# Reading the interface of a minibinder for a cotton Myb/SANT-like protein

The starting design is a helical minibinder of 67 residues that rests mainly its third helix against a Myb/SANT-like domain-containing protein from Gossypium.

Target sequence, possibly a single domain: MLEKVLPYAMLKAKPNLELRIRTLKKDWATVYDMLSGKENKKFGWDEHRQMVVAEDAVWNSYINSHKVADQFRHRSFPYYDQLTSIYAKD

Starting design: SLIARVEAMSRDEFRAFLNELLEQRKKELAAAGEGRKDAIREKFRRKIETLTVINIDARERAEAAAQ

This is the structural model for those sequences.
Amino acid sequence: MLEKVLPYAMLKAKPNLELRIRTLKKDWATVYDMLSGKENKKFGWDEHRQMVVAEDAVWNSYINSHKVADQFRHRSFPYYDQLTSIYAKD
Amino acid sequence: SLIARVEAMSRDEFRAFLNELLEQRKKELAAAGEGRKDAIREKFRRKIETLTVINIDARERAEAAAQ
Repeated sequence: MLEKVLPYAMLKAKPNLELRIRTLKKDWATVYDMLSGKENKKFGWDEHRQMVVAEDAVWNSYINSHKVADQFRHRSFPYYDQLTSIYAKD
Repeated sequence: SLIARVEAMSRDEFRAFLNELLEQRKKELAAAGEGRKDAIREKFRRKIETLTVINIDARERAEAAAQ
């Protein structure tokens, strides 16, 4: 089977899929930047809860200039490990 | 169809399926000349990205319907 046409056919079959992919990639990038950022070494990842964790002072300081990150303060992101395998290496 | 199969997979089933795709990528990279490796990597990256999001979306719909 020629695998190079499958993504195109999938996008045709599910018309909102492209938007969903972009949204998940943006969410992943937000969490990734928090966990791997050069100035943000105080953020941790709770493997059990699938959440970013940090003290309130760290959160307050970061979200002051990164408002989109606030959505992850009280919400799990259970897709982080799967998406990291796609986006972070090579 | 492949889409329907992926939508029906549990999280564990999809992880096993993903491992099969990664093994297929490894075989194609090993057989390819250096000039073709980037195209192979991008092909699999797009395929894995798309199938992963399809499975995530289907699981979220299934969880919502169970409430």

Binder V53 sits among target L17, R20, I21 and L24, while binder I3, T50 and L51 gather around target M10. Binder E49 hydrogen-bonds to target Y87, and binder E7 and E60 form salt bridges with target K14 and R20, respectively.

All structures and outcomes here come from computer prediction, not laboratory measurement. Each variant is built from and compared with the parent sequence, meaning the best design so far. Substitutions are always in the binder.

## 1. K47I and V53F

Q: Binder K47 touches target L6, and V53 nestles among target L17, R20, I21 and L24. What do K47I and V53F do together?

A: The variant underperforms in silico and is dropped. I47 adds target L2, while F53 trades target L17 and R20 for L83 as the binder shifts. The ring may be too bulky, though neither substitution is tested alone.

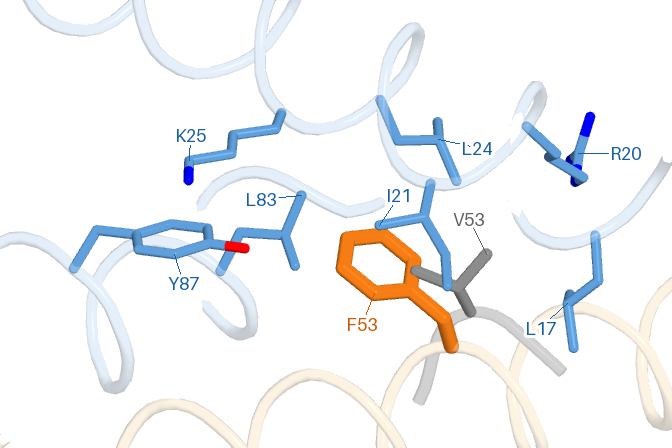
V53F, with the old side chain gray, the new one orange, and target residues including L17, I21, L24 and L83 blue. Here and below, any dashes link polar atoms that lie close in one sampled model; the text goes by what most predictions agree on, which may be fewer bonds.

## 2. R46E

Q: Binder R46, on helix 3, grazes target P7. How does the charge reversal R46E fare?

A: Predicted binding is about the same, so the parent sequence stays. E46 meets target K4, with no evident net benefit.

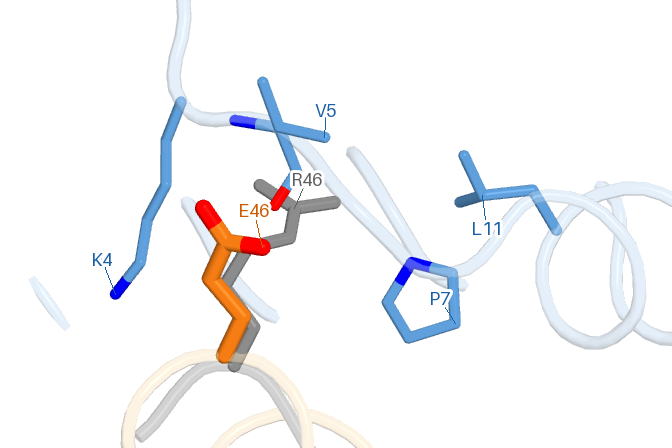
R46E beside target K4, V5, P7 and L11.

## 3. K47Y and D57H

Q: On helix 3, K47 contacts target L6 and D57 brushes target R20. What follows from K47Y with D57H?

A: This is expected to be a weaker binder and is set aside. Y47 reaches target L2 and L6, and H57 only skims target R20. Losing a negative charge near that arginine may hurt, but the two effects cannot be separated.

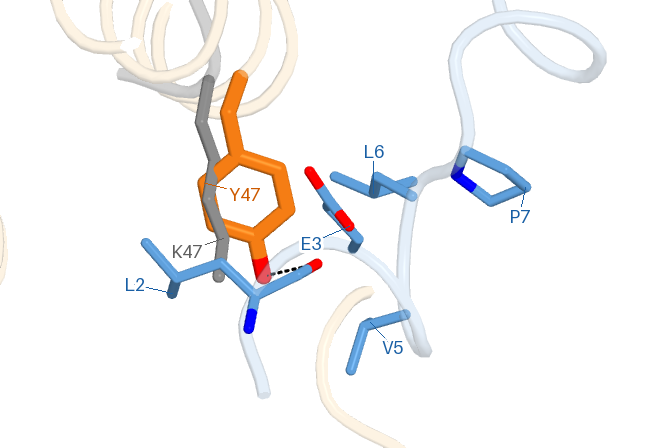
K47Y near target L2, E3 and L6.

## 4. E49K

Q: Binder E49 lies against target I21 and hydrogen-bonds to target Y87. What does E49K do?

A: It underperforms in silico, and glutamate stays. K49 touches target I86 and Y87 without the hydrogen bond, and binder E60 loses its bond to target Y79. The Y87 hydroxyl probably favors an acceptor, which lysine's side chain cannot supply.

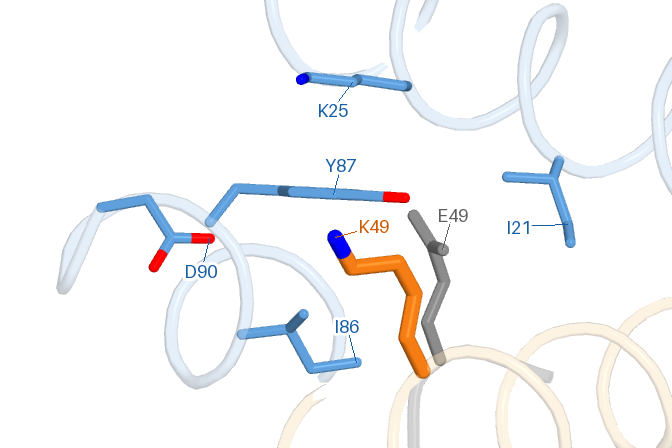
E49K among target I21, K25, I86 and Y87.

## 5. V53Y

Q: Binder V53 occupies the pocket formed by target L17, R20, I21 and L24. How does V53Y compare?

A: The variant is expected to be a far weaker binder and is discarded. Y53 keeps the same neighbors, so the contacts alone do not explain it. A large ring with a polar tip plausibly fits poorly in this mostly nonpolar site.

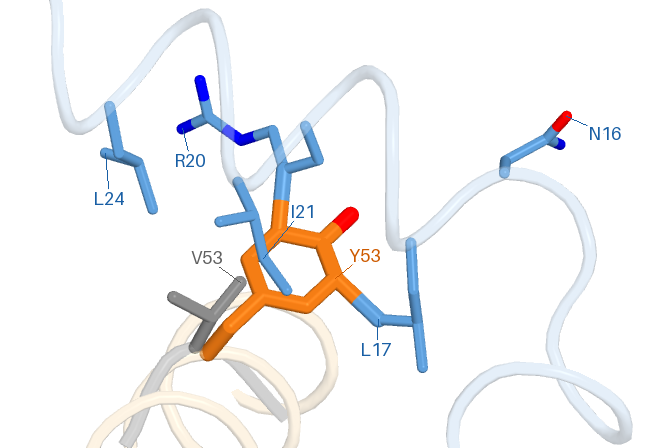
V53Y with target L17, R20, I21 and L24.

## 6. K43Y and I48T

Q: On helix 3, K43 touches target E3 and I48 touches target I86. What comes of K43Y plus I48T?

A: The pair outperforms in silico, and this variant becomes the parent sequence. Both positions keep their partners, binder L18 gains target I86, and binder E60 loses its packing against target Y79. The smaller threonine may let helix 2 approach, although this variant cannot divide the credit.

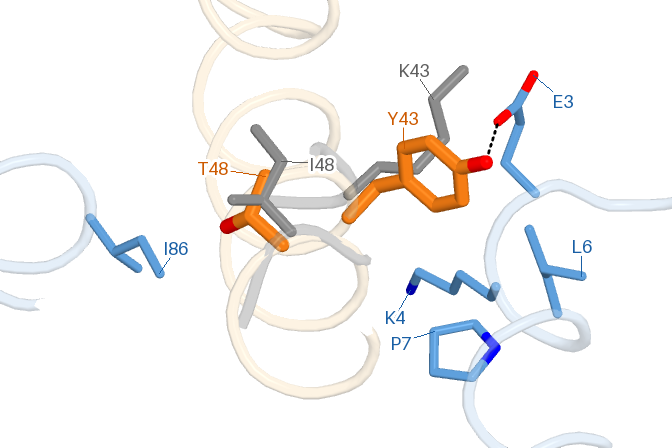
K43Y and I48T with target E3, K4 and I86.

## 7. I56H

Q: Binder I56, on helix 3, leans on target Y79. What is the effect of I56H?

A: It underperforms badly in silico and is not kept. The binder can no longer be placed reliably, so new contacts are unknown. Polar histidine may be a poor replacement for an aliphatic side chain here.

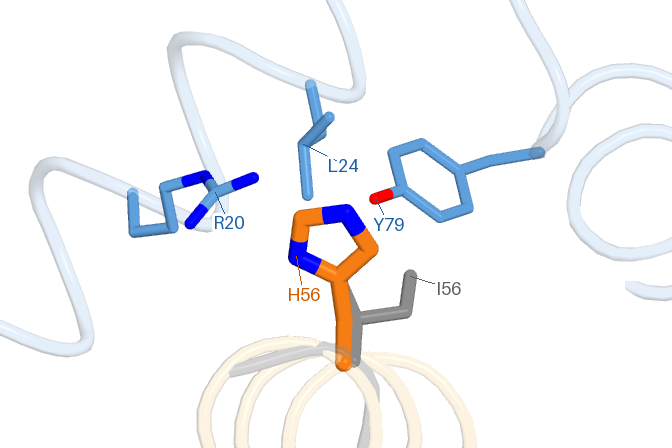
I56H laid onto the parent sequence's pose, near target R20, L24 and Y79.

## 8. L18R

Q: Binder L18, on helix 2, contacts target I86. How does L18R fare?

A: The computed result is roughly level, and leucine stays. R18 hydrogen-bonds to target S85 and the backbone of target Q82, perhaps offsetting the lost nonpolar contact.

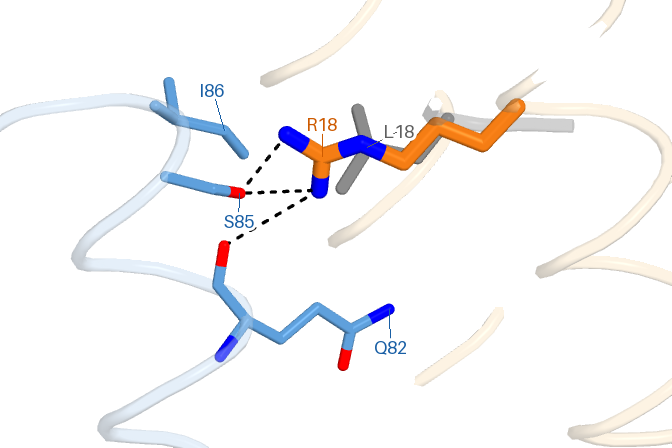
L18R beside target Q82, S85 and I86.

## 9. F14V and E49D

Q: Binder F14, on helix 2, touches target Q82, while E49 engages target I21 and Y87. What happens with F14V and E49D?

A: A much weaker binder is expected, so neither is kept. The model finds no dependable arrangement for the complex. Aspartate may be too short to reach target Y87, though losing the phenylalanine ring could also matter.

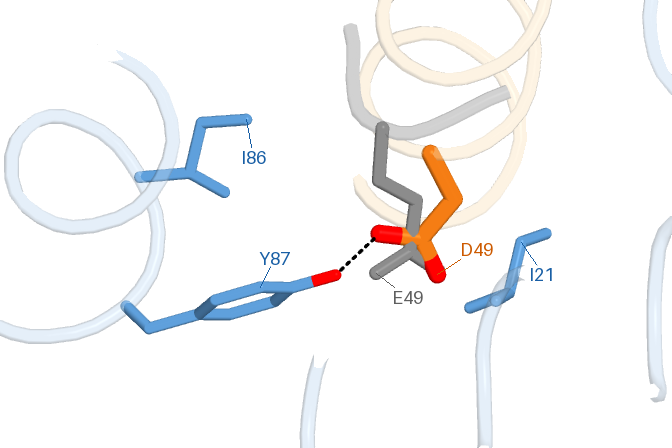
E49D with target I21, I86 and Y87.

## 10. R15Q

Q: Binder R15, on helix 2, has only a glancing contact with target Q82. What does R15Q change?

A: It roughly ties in silico, leaving the parent sequence in place. Binder Q15 and R59 hydrogen-bond to target Q82, while binder T52 loses target Q82 and I86. Gains and losses may cancel.

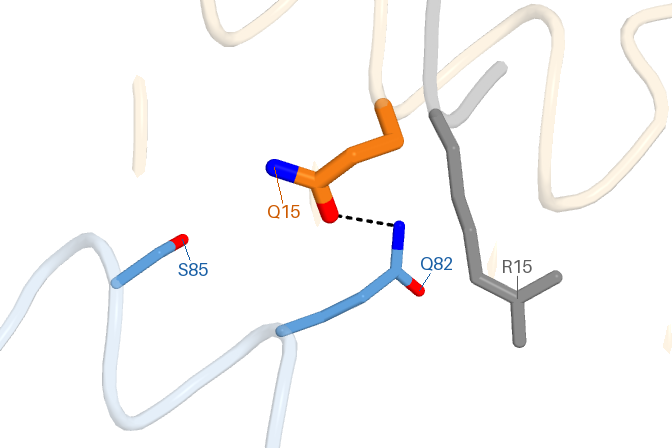
R15Q near target Q82 and S85.

## 11. L18Q and R46F

Q: Binder L18 rests on target I86, and R46 on target P7. How do L18Q and R46F perform together?

A: They underperform by a wide margin in silico and are dropped. F46 keeps target P7, but Q18 only brushes target Q82, S85 and I86. Glutamine may forfeit leucine's packing without gaining the hydrogen bonds R18 makes, though R46F could contribute too.

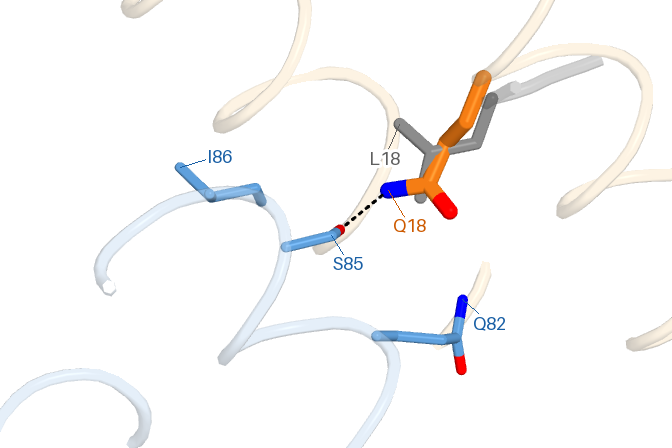
L18Q beside target Q82, S85 and I86.

## 12. R11K and F14Y

Q: On helix 2, R11 grazes target Y79 and F14 contacts target Q82. What results from R11K with F14Y?

A: The variant is expected to be a weaker binder and goes no further. K11 skims target Q50 and P78, Y14 keeps target Q82, and binder T48 loses target I86. Binder I56 and R59 gain contacts, so the cause is unclear.

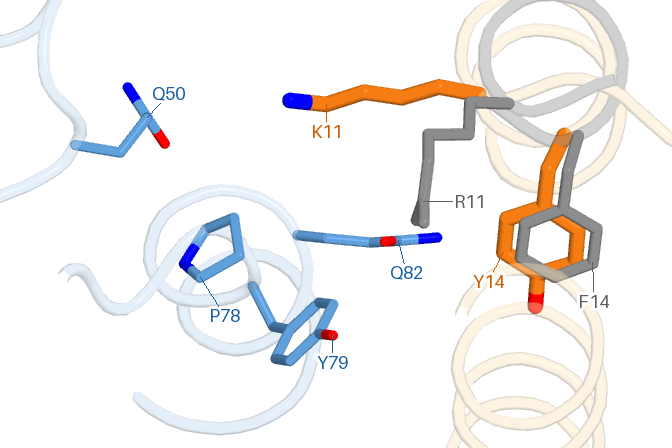
F14Y and R11K with target Q50, P78, Y79 and Q82.

## 13. V53M

Q: Binder V53 still sits among target L17, R20, I21 and L24. What does V53M, with its flexible nonpolar chain, do?

A: In silico it underperforms heavily, so valine stays. M53 meets the same residues, while binder L18 loses target I86. Together with the phenylalanine and tyrosine variants, this suggests the pocket has little room beyond valine.

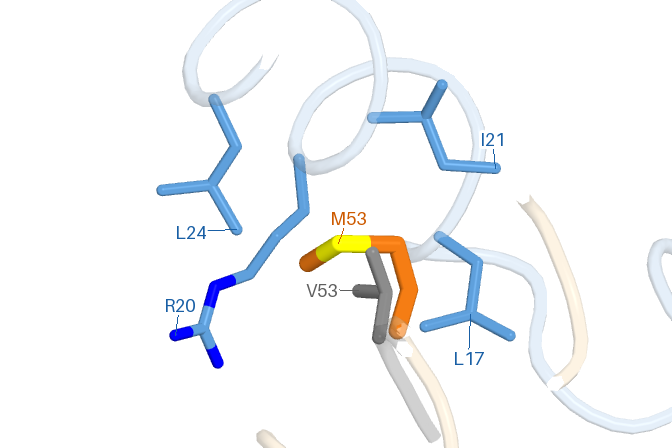
V53M among target L17, R20, I21 and L24.

## 14. R25N

Q: Binder R25, on helix 2, forms a salt bridge with target D90. What follows from R25N?

A: Predicted binding hardly moves, and the parent sequence is retained. N25 has no consistent partner, and contacts around target Q82 and I86 rearrange. The salt bridge appears dispensable.

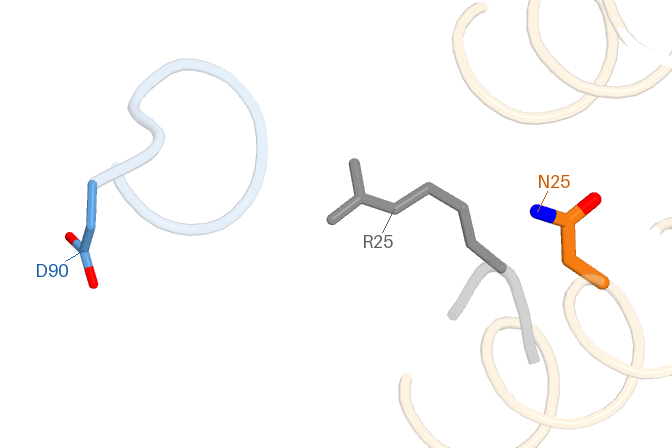
R25N near target D90.

## 15. E42R

Q: Binder E42, on helix 3, makes no lasting contact with the target. How does E42R fare?

A: The variant is expected to be a stronger binder and becomes the parent sequence. R42 also lacks a steady partner, but binder R45 now meets target Y87. The effect may be indirect, through altered charge or the positioning of neighbors.

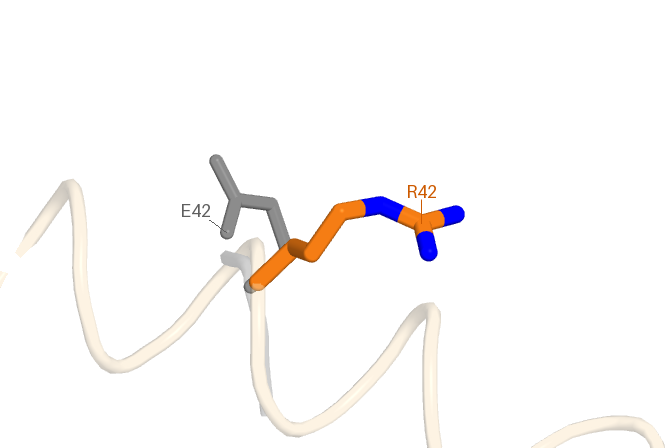
E42R, with no target residue close enough to draw.

## 16. R45G and I54W

Q: Binder R45 touches target Y87 near the like-charged target K25, and I54 contacts target M10, K14 and L17. What do R45G and I54W do?

A: The variant underperforms severely in silico and is rejected. Its placement is too uncertain to assign contacts. Glycine may loosen helix 3, tryptophan may crowd the interface, or both.

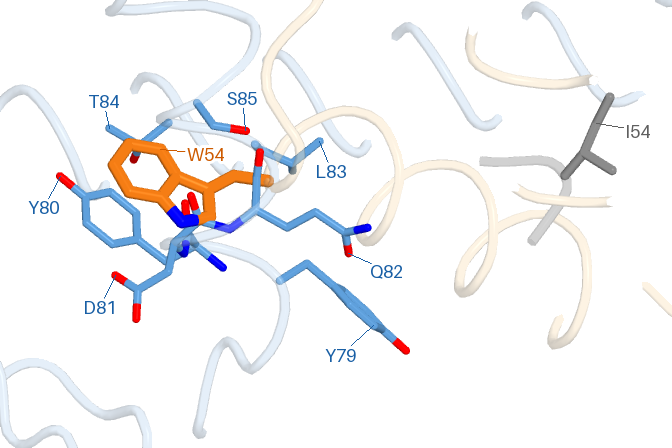
I54W laid onto the parent sequence's pose, with target residues Y79 through S85.

## 17. T48I

Q: Binder T48 touches target I86. What happens when T48I restores the starting residue?

A: A far weaker binder is expected, so threonine stays. I48 still touches target I86, but binder L18, L22 and R45 lose target I86, S85 and Y87, respectively. This isolates position 48, where threonine's smaller size probably lets neighbors settle against the target.

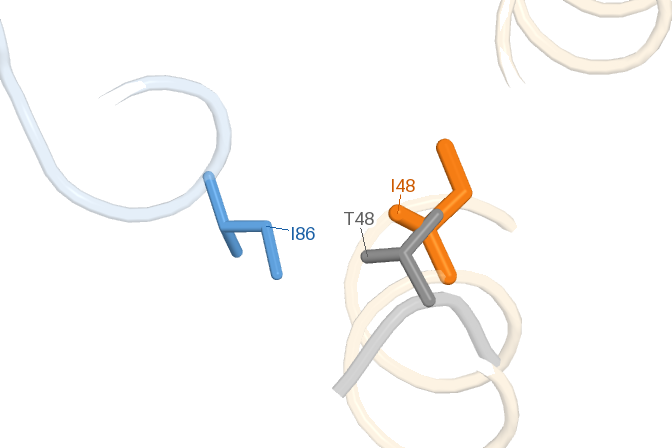
T48I beside target I86.

## What this target wants from a binder

The best design is variant 15, which carries E42R, K43Y and I48T and far outperforms the starting design in silico.

Final sequence: SLIARVEAMSRDEFRAFLNELLEQRKKELAAAGEGRKDAIRRYFRRKTETLTVINIDARERAEAAAQ

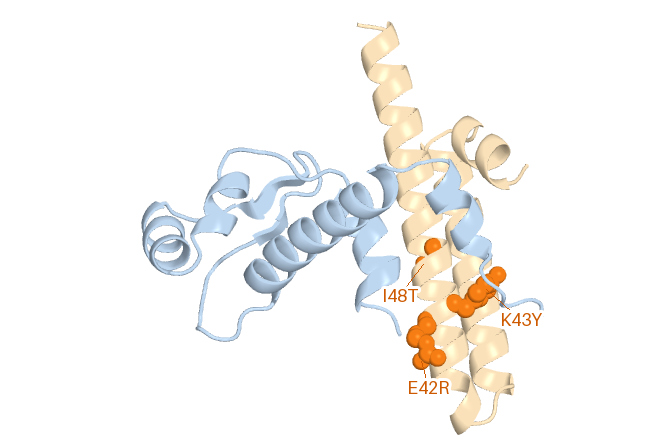
The final complex, with the target pale blue, the binder pale orange, and side chains that differ from the start as orange spheres.

Helix 3 carries most of this confidently predicted interface. The predictions favor compact valine at binder position 53, among target L17, R20, I21 and L24, and aliphatic isoleucine at 56, against target Y79. They also favor glutamate at 49, bonding to target Y87, small threonine at 48, beside target I86, and arginine over glutamate at 42. The separate contribution of binder Y43 is unknown.

Around this center, binder I3, T50, L51 and I54 cover target M10, and binder D57 and E60 pair with target R20, although none is varied alone. Binder positions 15, 18, 25 and 46 each tolerate a single substitution, and the new hydrogen bonds at 15 and 18 bring no predicted gain.

The predictions argue against larger side chains at binder position 53, histidine at 56, lysine at 49 and isoleucine at 48.